Side-chain edits to a nanobody against a DUF721 domain

A proline in a loop, just ahead of a helix holding another proline, is the most distinctive residue of this site on the DUF721 domain-containing protein from Candidatus Terrybacteria. All structures and binding outcomes here are predictions from modeled interfaces, not measurements.

Target: MGFLHLKQIIERERDAHPALREVGKIDGLRQAWETRGIALIPAPLQAHARSTVRLEAFRRECVVLRTEDASTAALLMMVRRDLLEVFRGHCPELSVRDVVIRHS

Starting nanobody: QVQLQESGGGLVQAGGSLRLSCAASGSISRIFLMGWYRQAPGKEREFVAGIINPIIKFYADSVKGRFTISRDNDTVYLQMNSLKPEDTAVYYCAAWLRPRRVGEPSIAYWGQGTQVTVSS

Modelled complex:
């Protein structure tokens, strides 16, 4: 009840300021990755993915995921279309166009 | 509907080598990941290595550089070199099926385990 009002106020302030709107976009996408995105990874590998993959950016309507682990990068590429479905479903207002996997 | 049969365990001196095998049979077309877990007495079962295809492999930090996972059709191998007493455990083969749809839970199958004992 009171928490819902505070959340609404914060979101309103974020939407009114361009730099804060960009932070809100990334936060929503990170939540999608940390919940539904990681679930695409086989269970024994999820803890490793959670600690080694980060959502680096959202630019040009593309979600950029980065990892230093080559095998993890290859795995993300295998499920890239499913990842796109997750981001589009969780954050439909962002019109996510693609998911880009960066290894380094 | 997936049966996993392990072999290759045994007793070996520290510094020695063993090769574990795991043959999968049954409804195997949906297997996404095959791999190995181990469980030492009084400890939780821990991930050792996994393979999706000949290129995509994963290893626990404690075995990197010493263990090599490989796959030939429906059989997965774990080559264990430079064995240490700390590697003593029951080793379990496991297989995870790819869910049919996004959001469905993954199904896992387990072998019965094979004992690896490394004496110092």

Numbering is sequential along each chain, not by an antibody scheme. The target's loop proline, P42, lies near P44 and L45, beside a helical face bearing S71, L75, M78, V79 and D82. Edits were made to the nanobody, and each variant was compared with the parent, the best design up to then.

F32Y altered a CDR1 ring that lay against the target's P42, L75 and V79. Computed binding fell sharply, and no reliable pose emerged. The added hydroxyl probably found neither room nor a partner among these nonpolar side chains.

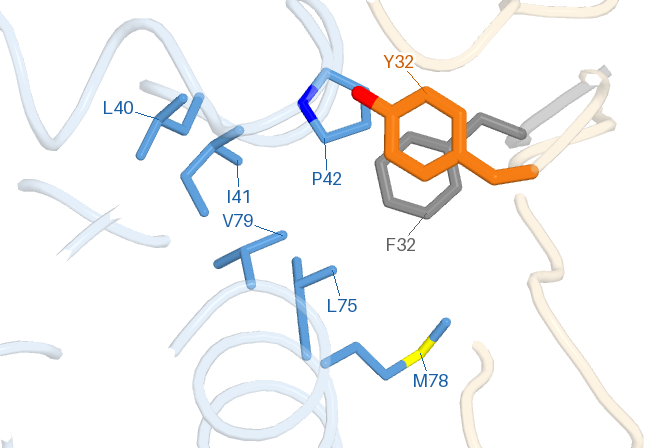
F32Y near the target's P42, L75 and V79, with the old side chain gray, the new one orange and target residues blue. These views use one predicted model apiece and draw its polar contacts as dashes; the discussion ignores those that don't recur across predictions.

F58L replaced a CDR2 ring spanning the target's L45, S71, T72 and L75. The variant scored below the parent. Leucine kept only L45, and the backbone hydrogen bond to the target's S71 shifted from nanobody K57 to I55. A smaller side chain apparently could not bridge both helices.

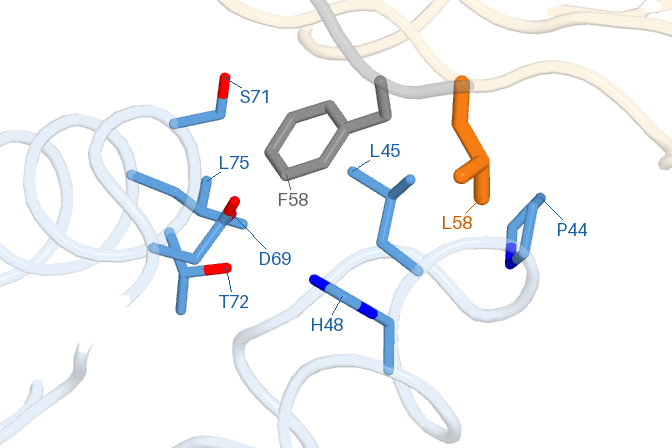
F58L with the target's L45, S71, T72 and L75.

F32P and L33F together changed the CDR1 residues covering the target's P42, L75 and V79, and P42, P44 and L45, respectively. The pair was predicted to be highly damaging, with no dependable pose. Proline may have distorted the loop or phenylalanine crowded the site.

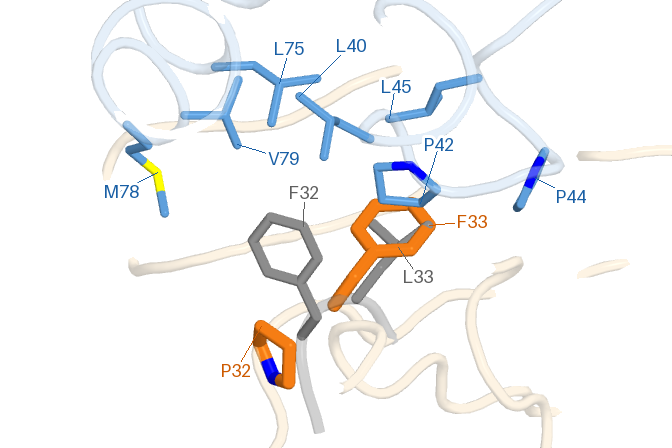
F32P and L33F with the target's P42, P44, L45 and L75.

I52A shortened a CDR2 side chain resting on the target's L75 and M78. Predicted affinity decreased steeply, and the complex could not be modeled with confidence. A lone methyl group likely left a hydrophobic gap.

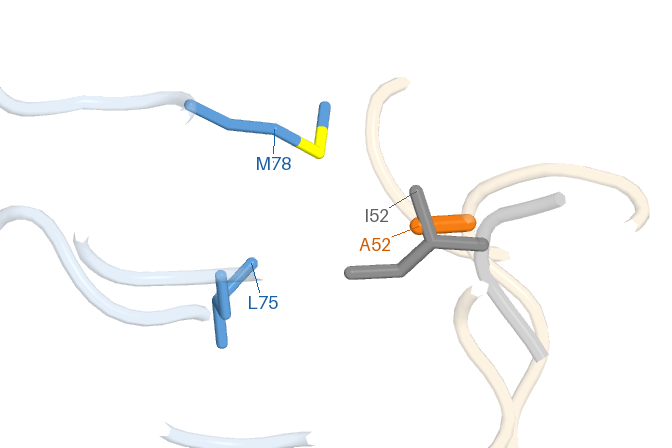
I52A with the target's L75 and M78.

V102A trimmed a CDR3 residue that sat against the target's L40, D82 and E85. This was computed to be unfavorable. Alanine merely grazed R36, L40 and V86, suggesting that valine's branches were needed to fill the space.

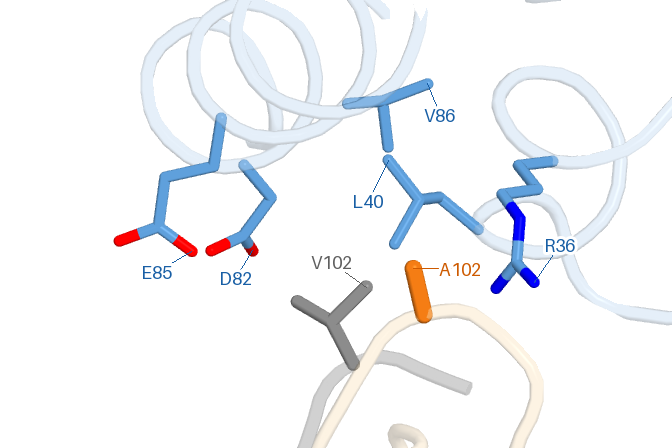
V102A with the target's R36, L40, D82, E85 and V86.

I56M exchanged the CDR2 isoleucine touching the target's S71, A74 and M78. It scored far below the parent and gave no trustworthy pose. A long, flexible chain may suit this spot less than a compact, branched one.

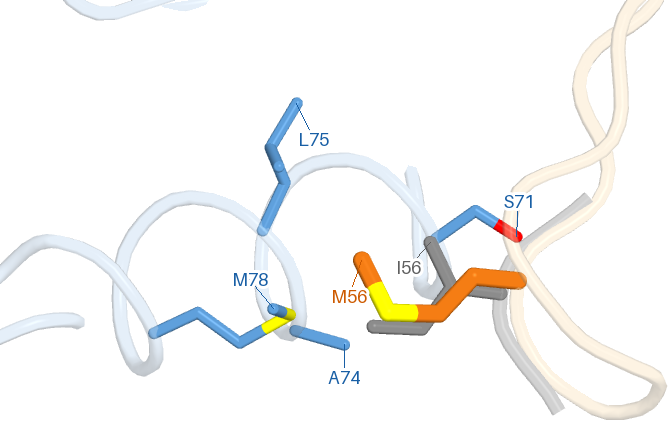
I56M with the target's S71, A74 and M78.

I56V shortened that same isoleucine, while G103Y replaced a CDR3 glycine with no stable target contact. Computed binding went up, and this variant became the parent. V56 retained only the target's S71, Y103 brushed R36, and nanobody W96 gained contact with P42. Neither edit was tried alone, so the credit cannot be divided.

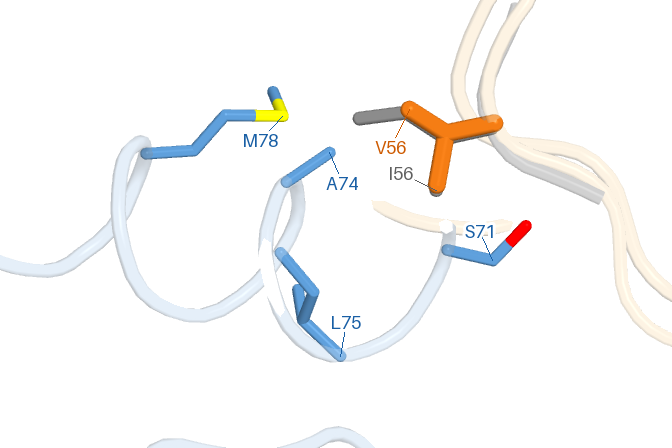
I56V with the target's S71, A74 and M78.

V56N changed the valine on the target's S71, and R98M replaced a CDR3 arginine that only skimmed M78, V79 and D82 in this parent. Together they were computed to be very unfavorable, and the pose became uncertain. Either a polar amide at 56 or the loss of charge near D82 could have been responsible.

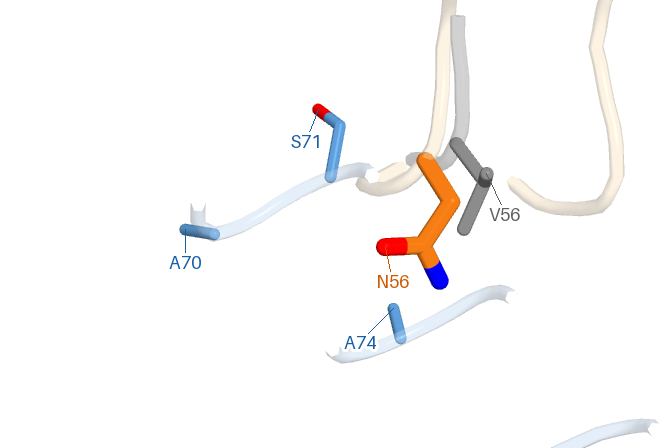
V56N with the target's A70, S71 and A74.

W96H put a smaller ring in CDR3, where tryptophan covered the target's P42 and P44. Predicted affinity increased, and the edit was carried forward. Histidine touched only P44, while nanobody R98 regained the salt bridge to the target's D82 that it had in the starting design. Less bulk may have let the loop settle more favorably.

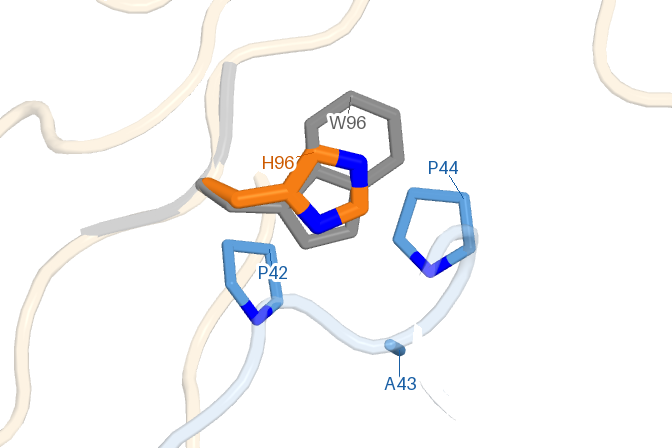
W96H with the target's P42, A43 and P44.

L33E and F58V altered the leucine on the target's P42, P44 and L45 and the ring on L45, S71 and L75. Computed binding dropped a long way, with no convincing pose. Burying a carboxylate and shrinking the ring were both plausible costs, but the pairing did not separate them.

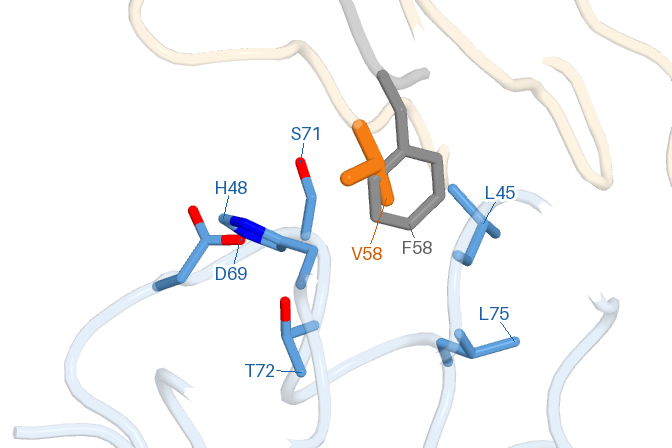
F58V with the target's L45, S71, T72 and L75.

L33Y alone replaced that leucine on P42, P44 and L45. The variant scored well below the parent. Tyrosine met the same target residues, so the contacts did not explain the loss; a bulky ring may simply fit poorly here.

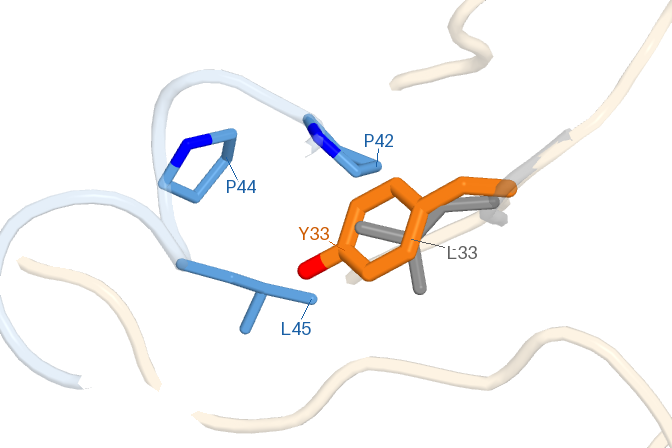
L33Y with the target's P42, P44 and L45.

N53I changed a CDR2 residue at the fringe of the target's M78, and H96M replaced the histidine on P44. The combination was predicted to be severely damaging. Yet I53 rested on M78 and M96 still met P44, leaving no clear cause in the contacts.

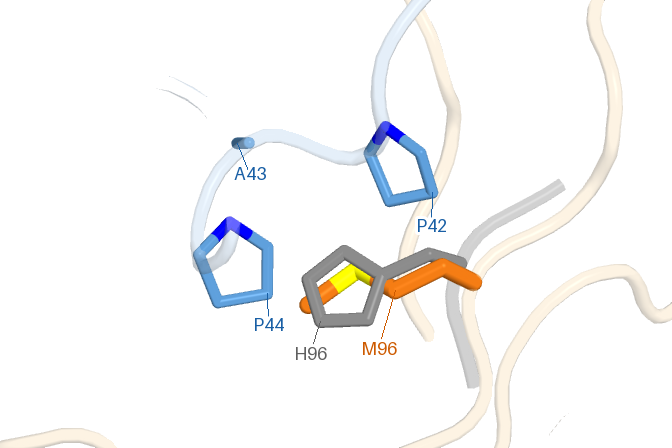
H96M with the target's P42, A43 and P44.

R98S removed the arginine that now formed a salt bridge with the target's D82 and a hydrogen bond to the backbone of M78. Predicted affinity decreased. Serine made no lasting target contact, presumably being too short to reach either partner.

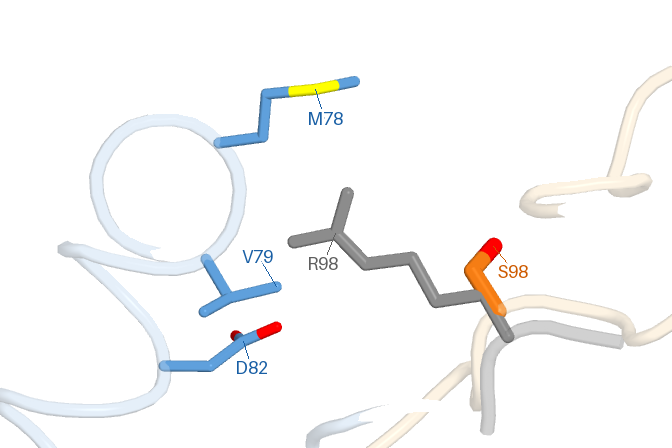
R98S with the target's M78, V79 and D82.

R98L put a hydrophobic side chain in place of the same link to D82 and M78. Computed binding went down. Leucine only brushed the target's V79. Taken with the serine result, this suggested that the position needs arginine's reach, charge and hydrogen-bond donors.

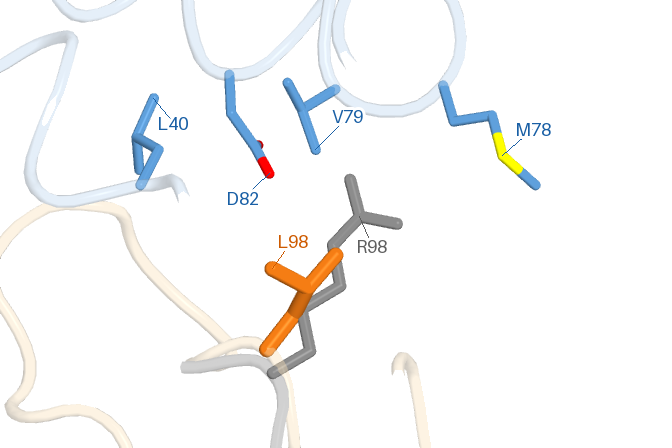
R98L with the target's M78, V79 and D82.

I52M changed the isoleucine on the target's L75 and M78, while Y103R replaced the tyrosine by then lying against R36. The pair scored far below the parent. M52 kept the same neighbors, but R103 brought a positive charge close to the target's R36. Repulsion was a likely contributor, although a poorer methionine fit could not be excluded.

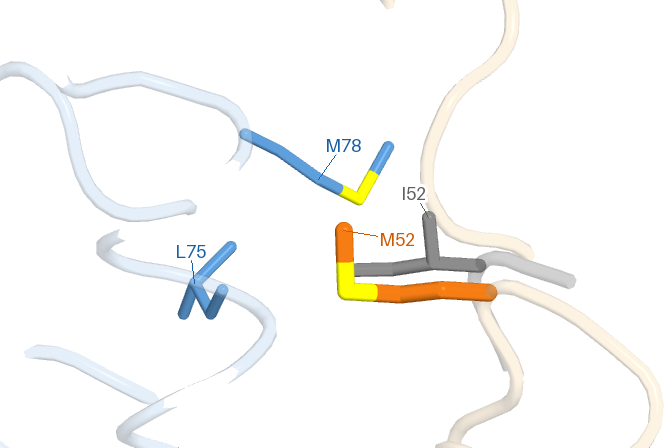
I52M with the target's L75 and M78.

S106Q lengthened a CDR3 serine that had no consistent target contact. The edit was predicted to be advantageous and entered the parent. Glutamine hydrogen-bonded to the backbone of the target's A39, I41 and A43 and lay against P42 and A43. Its amide, which can both donate and accept hydrogen bonds, evidently reached main-chain groups beyond serine's range.

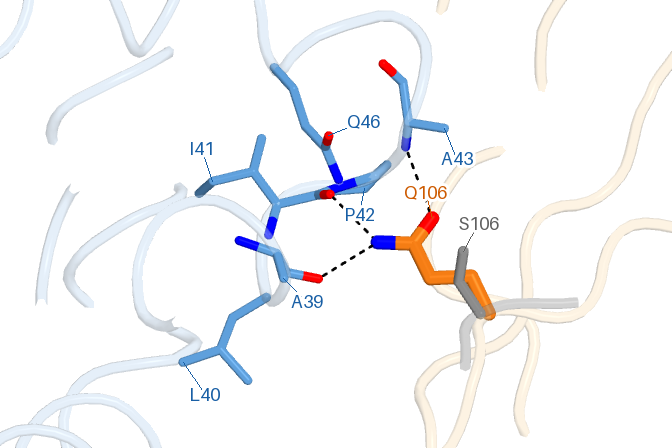
S106Q with the target's A39, I41, P42 and A43.

F58I replaced the ring across the target's L45, S71, T72 and L75. It was computed to be unfavorable. Isoleucine held only L45, while nanobody L33 and F47 lost L45 and Y37 lost P44. As with leucine, an aliphatic side chain seemed unable to span the site or support the packing around it.

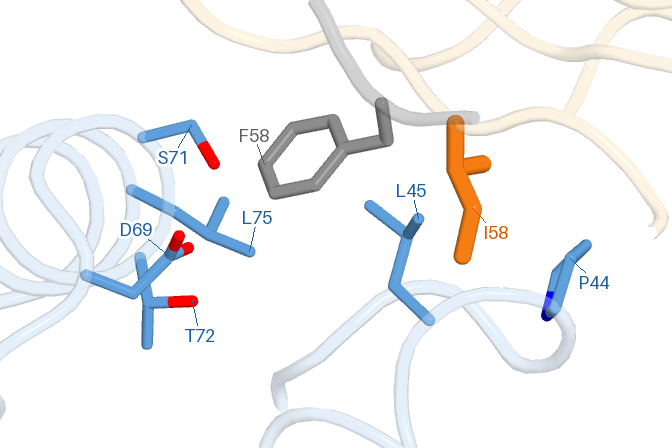
F58I with the target's P44, L45, S71, T72 and L75.

The best design overall carried I56V, W96H, G103Y and S106Q. It scored far above the starting nanobody, and its modeled interface was confident.

Final nanobody: QVQLQESGGGLVQAGGSLRLSCAASGSISRIFLMGWYRQAPGKEREFVAGIINPIVKFYADSVKGRFTISRDNDTVYLQMNSLKPEDTAVYYCAAHLRPRRVYEPQIAYWGQGTQVTVSS

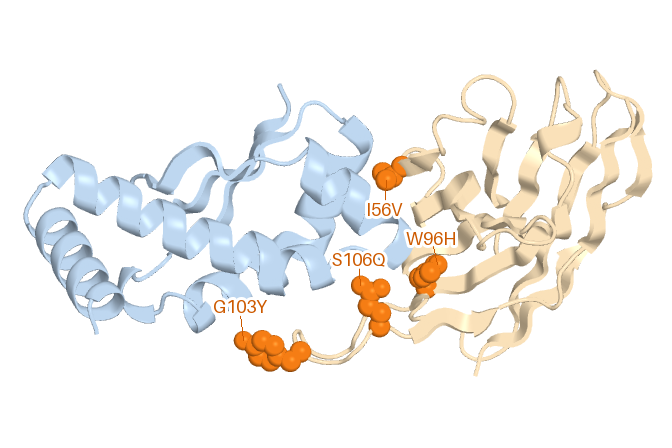
The final complex, with the target pale blue, the nanobody pale orange and side chains that differ from the start as orange spheres.

The predictions favored a closely fitted hydrophobic core over the target's P42, P44, L45, L75, M78 and V79. On the nanobody, that meant phenylalanine at 32 and 58, leucine at 33 and isoleucine at 52. Framework Y37 and F47 covered P44, and the K57 backbone bonded to S71, though these residues were never varied.

Around that core, the models preferred arginine at 98 for the target's D82, glutamine at 106 for the backbone around P42, histidine over tryptophan at 96, and valine over alanine at 102. Valine at 56 and tyrosine at 103 were supported only as a pair. The changes predicted to hurt were tyrosine at 32 or 33, smaller side chains at 52, 58 or 102, methionine at 56 and loss of the arginine at 98. Negative charge at 33 and positive charge facing the target's R36 also looked worth avoiding, although each was seen only alongside another edit.